# Editing a minibinder against a Gnk2-homologous domain

Target sequence: MISSVTCQPNYNSRICLRSSNNTSKTKYKANLNTLLTSLSSKSALYSFYNDSFNGIFSLYLCRGDLTIDQCQNCVVNASQGIRQRCPSDERAIIWYEQCMLRYSDTNFFGLEQTDIKIFMWNVENNTSPNDPDVNTLALM

Starting binder sequence: QSSPELMIARDGKALALRLGDSIKTFTGKAVRVERLGDPDRYRVRAGSYEFLLEKDPDSNGYIATPLKSPDPNLKPFAVPAFDLDLPQ

Predicted structure:
Amino acid sequence: MISSVTCQPNYNSRICLRSSNNTSKTKYKANLNTLLTSLSSKSALYSFYNDSFNGIFSLYLCRGDLTIDQCQNCVVNASQGIRQRCPSDERAIIWYEQCMLRYSDTNFFGLEQTDIKIFMWNVENNTSPNDPDVNTLALM
Amino acid sequence: QSSPELMIARDGKALALRLGDSIKTFTGKAVRVERLGDPDRYRVRAGSYEFLLEKDPDSNGYIATPLKSPDPNLKPFAVPAFDLDLPQ
């Protein structure tokens, strides 16, 4: 009864960032799975944890008012959800009302991370018109 | 368009900030949560952001008021209840 009644966290949104390089992702996915499984174990003890494994960096954060069981339930769901919703992406963030989970191929610990979406716009659309802002000036 | 959201880890050592389509995370030296001597108020530093969190009289949560922000349009917003266990 407890596990079947509204125990699922409330999904809100995700951001997925895929490298433009078309490299094999089988090893990356395996390493990510190992790292996220390890983080899911930590969520039985801590409301926040960060770790890295084989060039992948990840953290989760639970709302400070959650019980340990609520935090673990959210992180387990986030680990599954981020892989389902961002299946081929080297950087991703998933946000639930109860917790969030993030992974990246670059170390973002202790840094104010810039907006991930700006990278996608700048790299993939090199035909933007010339306007007098920073991005259009770079096209000159 | 969703309102801003803020999550703070129980020990105050990590924070996630959601602004529309942008999500930022802060850990280590990029985050500092200070209790302001009143159990209903906190000063929160997160990178280039700084917030005053005050107990919302209309809920069990808080209102975050930006004191410093690289986003000039960021207005006060609601934050869910939390029960922080900050180190001394």

The target was a Gnk2-homologous domain-containing protein from Pentapetalae, and the binder an 88-residue miniprotein. The site combined a largely hydrophobic strand surface (target Phe48, Leu59, Leu61, Ile93, Trp95 and Met100) with polar neighbours Asn12 and Arg102 and loops around Gly64 and Glu112. Every structure and binding outcome here was computed, and none was measured. Each round edited the best binder so far, called the working design, and was compared with it.

## Round 1

Leu15Gln replaced a binder strand 2 residue that only grazed target Leu61. Predicted binding was far weaker, and the model could not place the variant confidently. With so little target contact, the leucine may have supported the binder's own fold.

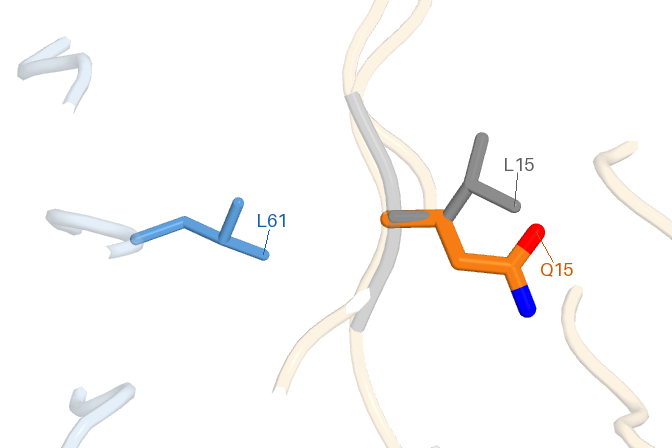
Leu15Gln overlaid on the earlier pose near target Leu61, with the old side chain gray, the new one orange and target residues blue. These views use one predicted model apiece and draw its polar contacts as dashes; only those that persist from model to model count as bonds in the text.

## Round 2

Arg10Ile + Arg18Gln removed two arginines. Binder loop residue Arg10 had hydrogen-bonded to target Ser47 and the Gly64 and Leu66 backbone, while Arg18 on strand 2 bonded to target Asn12 and lay against Trp95. The variant was much less likely to bind, by the model, and had no reliable pose. Either edit could have cost polar contacts needing arginine's reach.

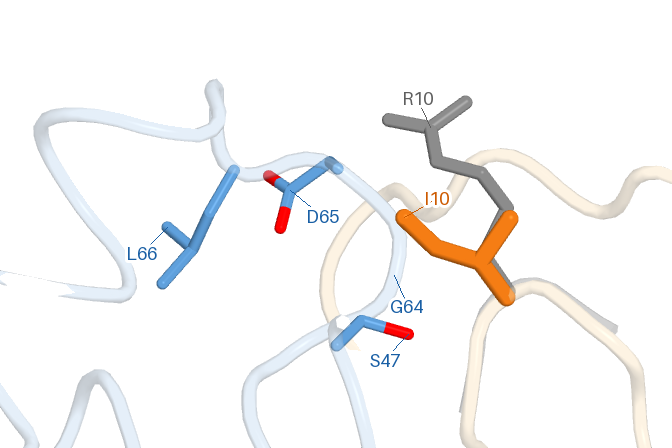
Arg10Ile overlaid on the earlier pose, with target Ser47, Gly64, Asp65 and Leu66.

## Round 3

Ile8Met + Lys24Leu altered binder strands 1 and 3. Ile8 had shared a backbone hydrogen bond with target Gly64, and Lys24 brushed target Asp115. Predicted affinity was essentially unchanged, so neither edit was kept. Both new residues touched the target only lightly, and the backbone bond disappeared without evident cost.

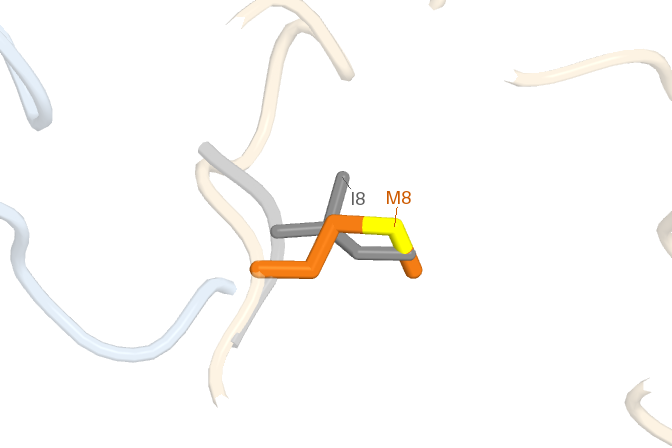
Ile8Met, with no target residue close enough to draw.

## Round 4

Arg10Tyr + Lys24Arg + Phe26Lys changed the binder residue bonded to the target's Gly64 loop, the one near target Asp115, and a strand 3 ring resting on target Glu112. Predicted affinity decreased sharply, leaving no trustworthy pose. Losing Arg10 or Phe26 seemed a likelier cause than the conservative swap at 24, though none was isolated.

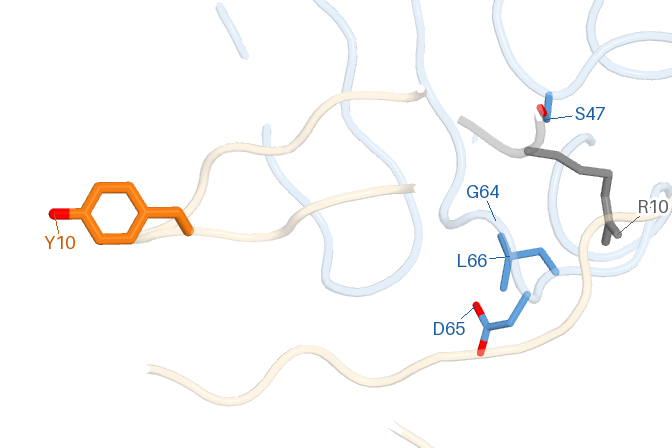
Arg10Tyr overlaid on the earlier pose, with target Ser47, Gly64, Asp65 and Leu66.

## Round 5

Ile8Tyr revisited the binder residue whose backbone paired with target Gly64. It was predicted to bind worse. Tyr8 only skimmed target Leu61, Cys62 and Gly64, although binder Ala14 gained contact with Leu61. The backbone bond had also vanished harmlessly in round 3, so the ring's bulk was a more plausible cause.

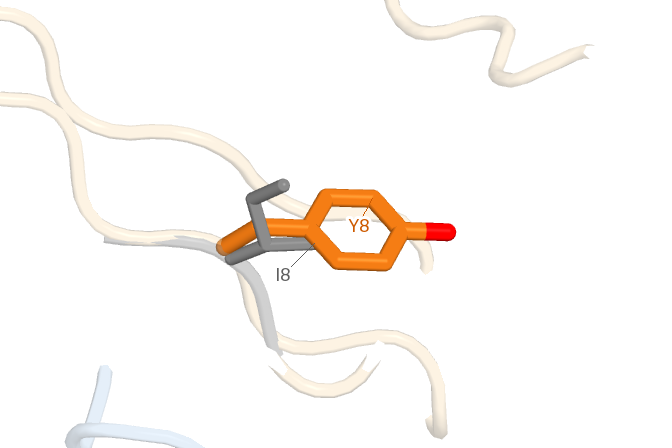
Ile8Tyr, with no target residue within drawing range.

## Round 6

Ile23Leu + Gly28Leu changed a binder strand 3 residue seated on target Ile93 and Trp95, and a loop glycine without steady contact. The model expected a far weaker binder and settled on no clear pose. Leucine may have fitted the hydrophobic patch poorly, or the loop may have needed glycine's flexibility.

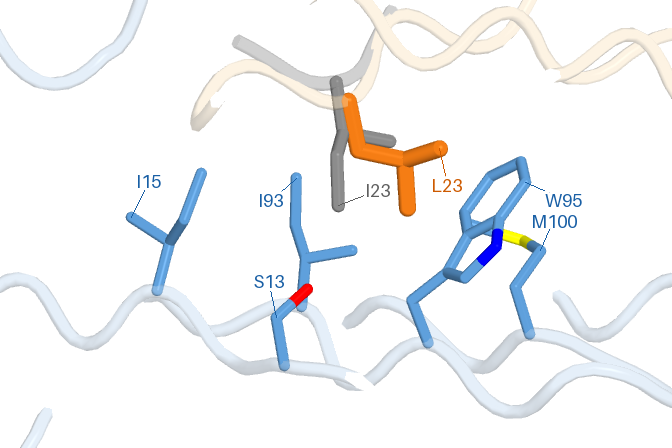
Ile23Leu overlaid on the earlier pose, with target Ile15, Ile93, Trp95 and Met100.

## Round 7

Ala16Glu replaced a binder strand 2 methyl group tucked against target Trp95 and Met100. Predicted binding became much weaker, with no dependable pose. A larger, charged side chain probably could neither fit nor stay hydrated in this nonpolar spot.

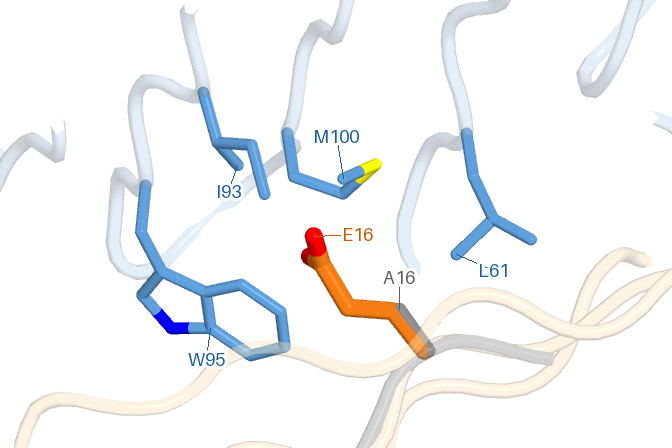
Ala16Glu overlaid on the earlier pose, with target Leu61, Ile93, Trp95 and Met100.

## Round 8

Ile8Leu + Thr25Ile + Glu50Val touched three binder strands. Ile8 had paired with target Gly64, Thr25 lay on target Leu59 and Met100 while hydrogen-bonding to Arg102, and Glu50 had no steady contact. Predicted affinity decreased. Leu8 merely grazed Gly64, and Ile25, lacking a hydroxyl, pressed on Met100 and Arg102 without the hydrogen bond. That loss was one possible cause.

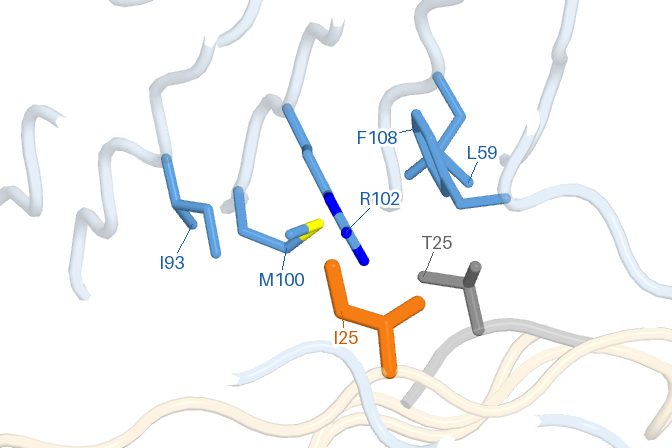
Thr25Ile with target Leu59, Ile93, Met100, Arg102 and Phe108.

## Round 9

Phe82Pro + Leu84Phe altered the binder's C-terminal loop, where Phe82 rested on target Gly64 and Leu84 had no lasting contact. The variant was far more likely to bind, by the model, and became the working design. Pro82 only brushed target Gly64 and Asp65, Phe84 made no steady contact, and binder Arg10 lost its bond to Gly64. The contacts did not explain the gain, though proline may have stiffened the loop.

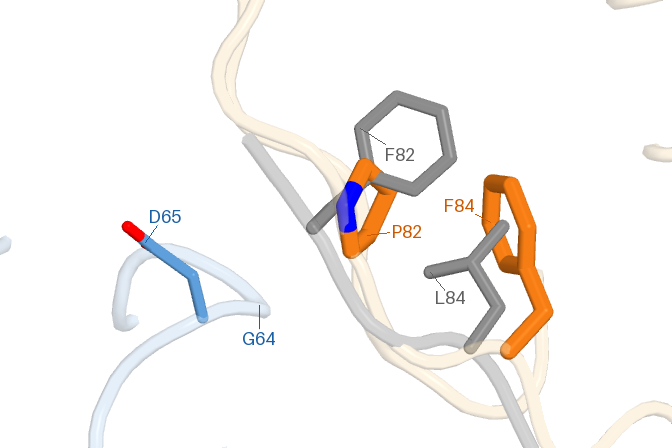
Phe82Pro + Leu84Phe with target Gly64 and Asp65.

## Round 10

Asp21Asn neutralized a binder loop residue lightly touching target Ile15. Predicted binding stayed about the same, and the edit was not retained. Asn21 met target Phe119, while binder Glu5 and Lys24 gained packing on target Trp95 and Asp115. The charge at 21 appeared dispensable.

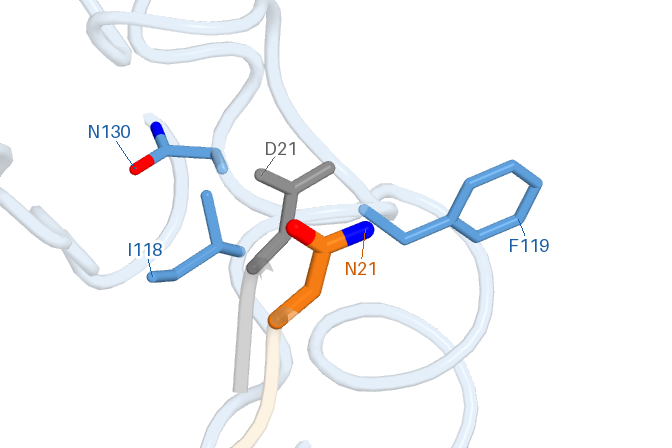
Asp21Asn with target Ile118, Phe119 and Asn130.

## Round 11

Leu17Gln + Thr25Ile changed a binder strand 2 residue that just reached target Trp95, and the threonine contacting target Met100 and Arg102. The pair was predicted to bind far worse, and no convincing pose emerged. Besides the missing hydroxyl at 25, a polar residue at 17 may have unsettled the fold, as suspected at 15.

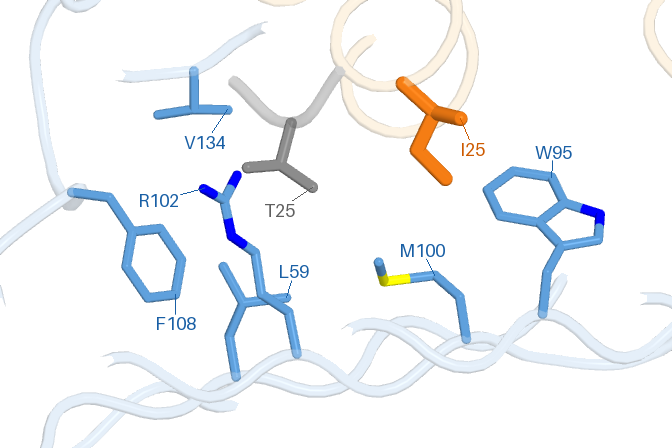
Thr25Ile overlaid on the earlier pose, with target Leu59, Trp95, Met100 and Arg102.

## Round 12

Glu5Ala + Arg18Lys + Thr25Ile replaced three hydrogen-bonding binder residues: Glu5 had bonded to target Trp95, Arg18 to target Asn12 and Ser13, and Thr25 to target Arg102. The result was expected to be a weaker binder. Ala5 hardly reached Trp95, Lys18 still lay against it, and Ile25 packed on target Leu59, Met100 and Arg102. The hydrogen bonds were gone, and packing apparently did not compensate.

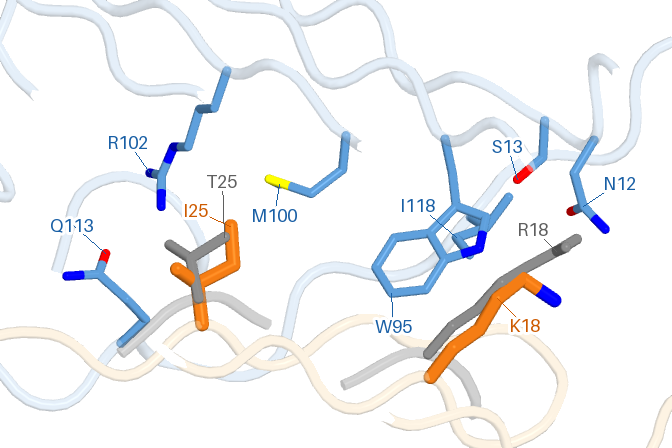
Thr25Ile and Arg18Lys with target Asn12, Ser13, Trp95, Met100 and Arg102.

## Round 13

Phe26Leu replaced the binder ring lying against target Glu112. Predicted affinity decreased steeply. Leu26 held no steady target contact, and binder Arg10 lost its packing on target Gly64. Hydrophobicity alone seemed insufficient, suggesting that the ring's size or flatness mattered.

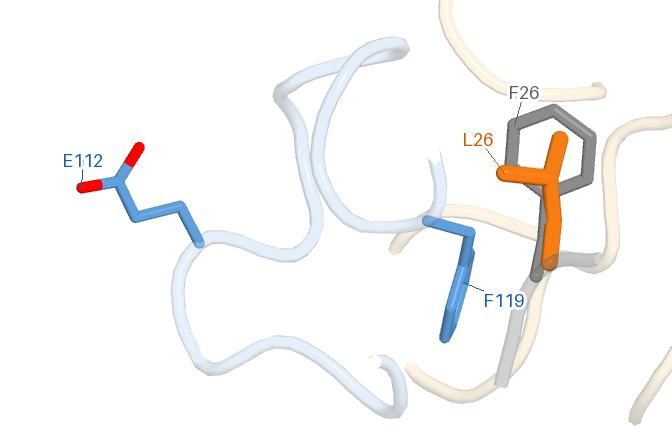
Phe26Leu with target Glu112 and Phe119.

## Round 14

Glu5Thr shortened the binder strand 1 residue hydrogen-bonded to target Trp95. Predicted binding was stronger, and the edit joined the working design. Thr5 packed against the tryptophan instead of bonding to it. A compact, uncharged, strand-favoring residue plausibly suited the ring, with more surface to offer than the alanine of round 12.

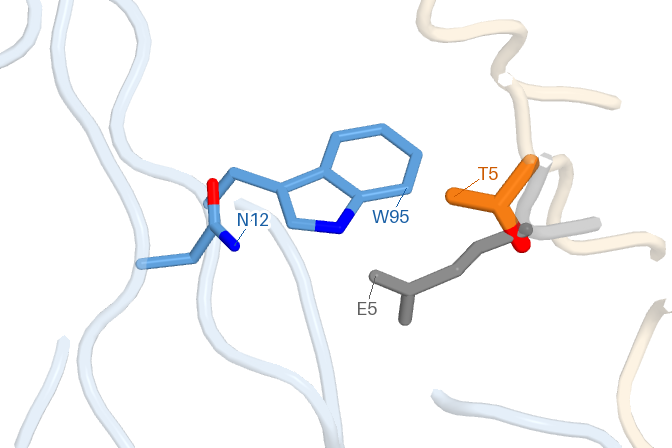
Glu5Thr with target Asn12 and Trp95.

## Round 15

Asp21Asn + Thr25Ile + Val79Met changed a binder loop residue skimming target Ile15 and Asn135, the threonine bonded to target Arg102, and a strand 8 residue without steady contact. This variant was predicted to bind much worse. Asn21 gained target Ile118 and a hydrogen bond to Asn135, but the Arg102 bond disappeared. Binder Ala16 also lost target Met100, and binder Ser48 its bond to target Glu112. Since Asp21Asn alone had been neutral, suspicion fell on the other edits.

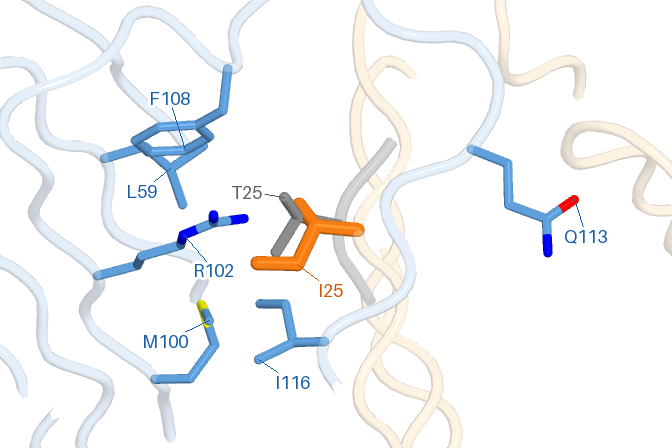
Thr25Ile with target Leu59, Met100, Arg102 and Phe108.

## Round 16

Phe26Asn put a small polar residue in place of the binder ring on target Glu112. By the model, binding was far less likely, and the pose was uncertain. Together with the leucine result, this suggested a need for the aromatic ring, whether for contact or for supporting strand 3.

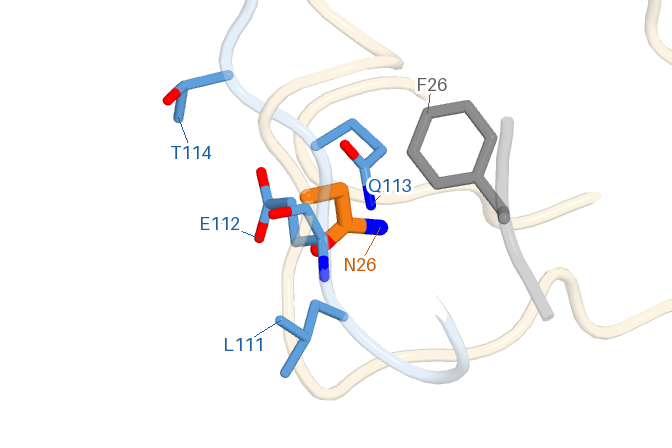
Phe26Asn overlaid on the earlier pose, with target Leu111, Glu112, Gln113 and Thr114.

## Round 17

Asp21Gly + Arg35Lys + Ala81Asn edited the binder's periphery. Asp21 had brushed target Ile15 and Asn135, Arg35 on strand 4 had no steady contact, and loop residue Ala81 grazed target Gly64 and Asp65. Predicted affinity increased, and all three edits were carried forward. Asn81 packed on Asp65, binder Ser2 gained a hydrogen bond to target Asn12, and Gly21 kept its light contacts. The added contacts or an easier turn at glycine may have helped, but no edit could be credited individually.

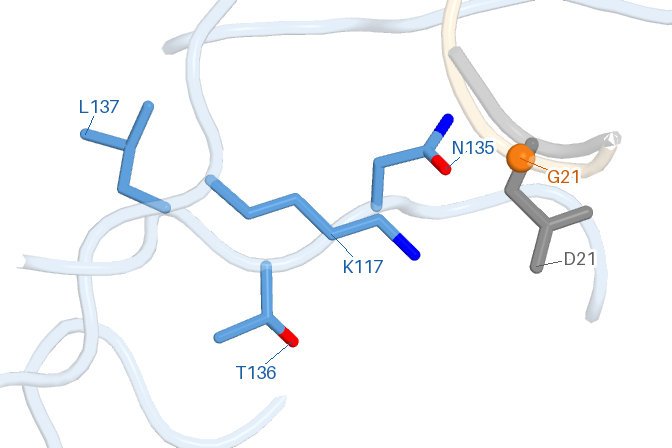
Asp21Gly with target Lys117, Asn135, Thr136 and Leu137.

## Round 18

Ala30Asn + Pro80Glu changed two binder loop residues, Ala30 lightly touching target Gly110 to Glu112 and Pro80 resting on target Arg63. Predicted binding was weaker. Asn30 hydrogen-bonded to the Gly110 backbone and Glu80 formed a salt bridge with Arg63, but Glu80 also sat near target Glu97, and binder Ser2 lost its bond to target Asn12. Charge repulsion or the loss of proline's rigidity may have outweighed the gains.

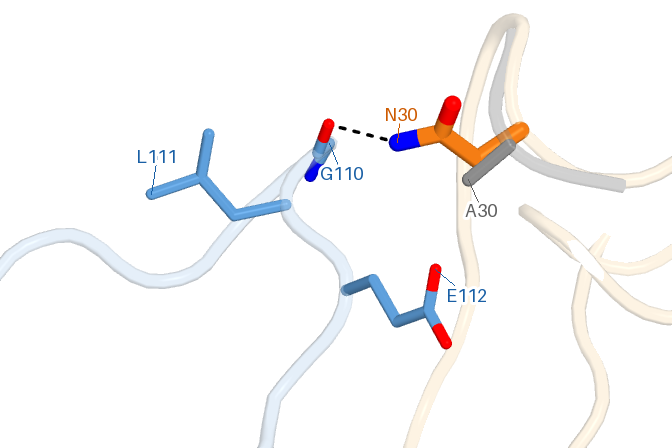
Ala30Asn with target Gly110, Leu111 and Glu112.

## Round 19

Ile23Thr + Thr25Ile + Asp83Ser changed binder Ile23, seated on target Ile15, Ile93 and Trp95; Thr25, bonded to target Arg102; and loop residue Asp83, grazing target Gly64 and Asp65. The model expected a much weaker binder. The pose shifted, and Thr23 hydrogen-bonded to Trp95 and, through its backbone, to Arg102, but lost Ile15. Ile25 lost Arg102, and the Ser2 and Asn81 contacts from round 17 vanished. Exchanging the polar and nonpolar positions probably mismatched strand 3 with the target.

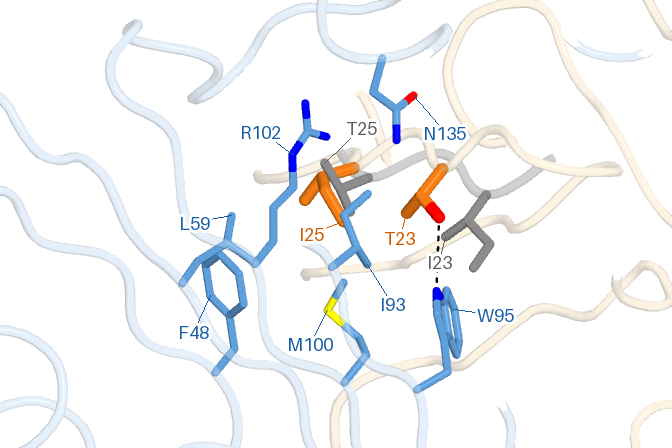
Ile23Thr and Thr25Ile with target Leu59, Ile93, Trp95, Met100 and Arg102.

## The final design

The best design came from round 17 and carried Glu5Thr + Asp21Gly + Arg35Lys + Ala81Asn + Phe82Pro + Leu84Phe. It was predicted to bind far better than the start, with a confidently modelled interface.

Final binder sequence: QSSPTLMIARDGKALALRLGGSIKTFTGKAVRVEKLGDPDRYRVRAGSYEFLLEKDPDSNGYIATPLKSPDPNLKPFAVPNPDFDLPQ

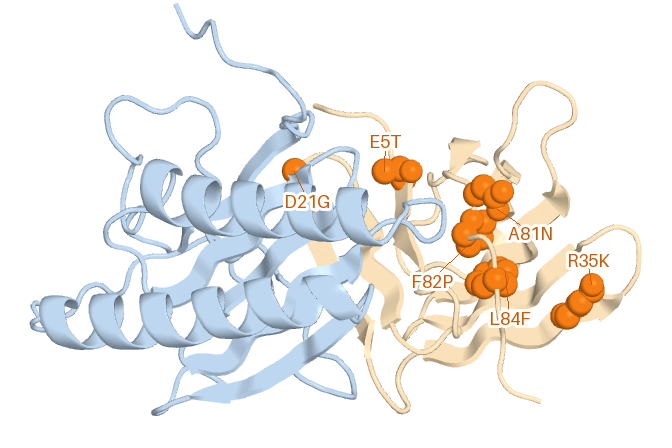
The final complex, with the target pale blue, the binder pale orange and side chains that differ from the start as orange spheres.

## What this target wants

The predictions favored compact or nonpolar side chains over target Trp95 and its hydrophobic neighbours: binder Thr5, Met7, Ala16 and Ile23. Binder Ala9, Ala14 and Thr27 covered target Phe48. Met7 and these three were never varied, so their roles rested on modelled contacts alone.

At the polar border, the model favored binder Arg18 reaching target Asn12, Thr25 offering a hydroxyl to target Arg102, and Arg10 beside the target's Gly64 loop. Every variant replacing one of these was predicted to bind worse, though always alongside other edits. Binder Phe26 and Leu15 were favored on single-edit evidence, despite neither being a firm contact in the final pose. Near target Arg63 to Asp65, the preferred binder loop held Pro80, Asn81, Pro82 and Phe84, also judged only in combinations.

The predictions argued against a large charged residue at binder position 16, tyrosine at 8, glutamine at 15, loss of the ring at 26 and, less directly, isoleucine at 25. They also cautioned against chasing new hydrogen bonds or salt bridges, which appeared in several variants with weaker predicted binding.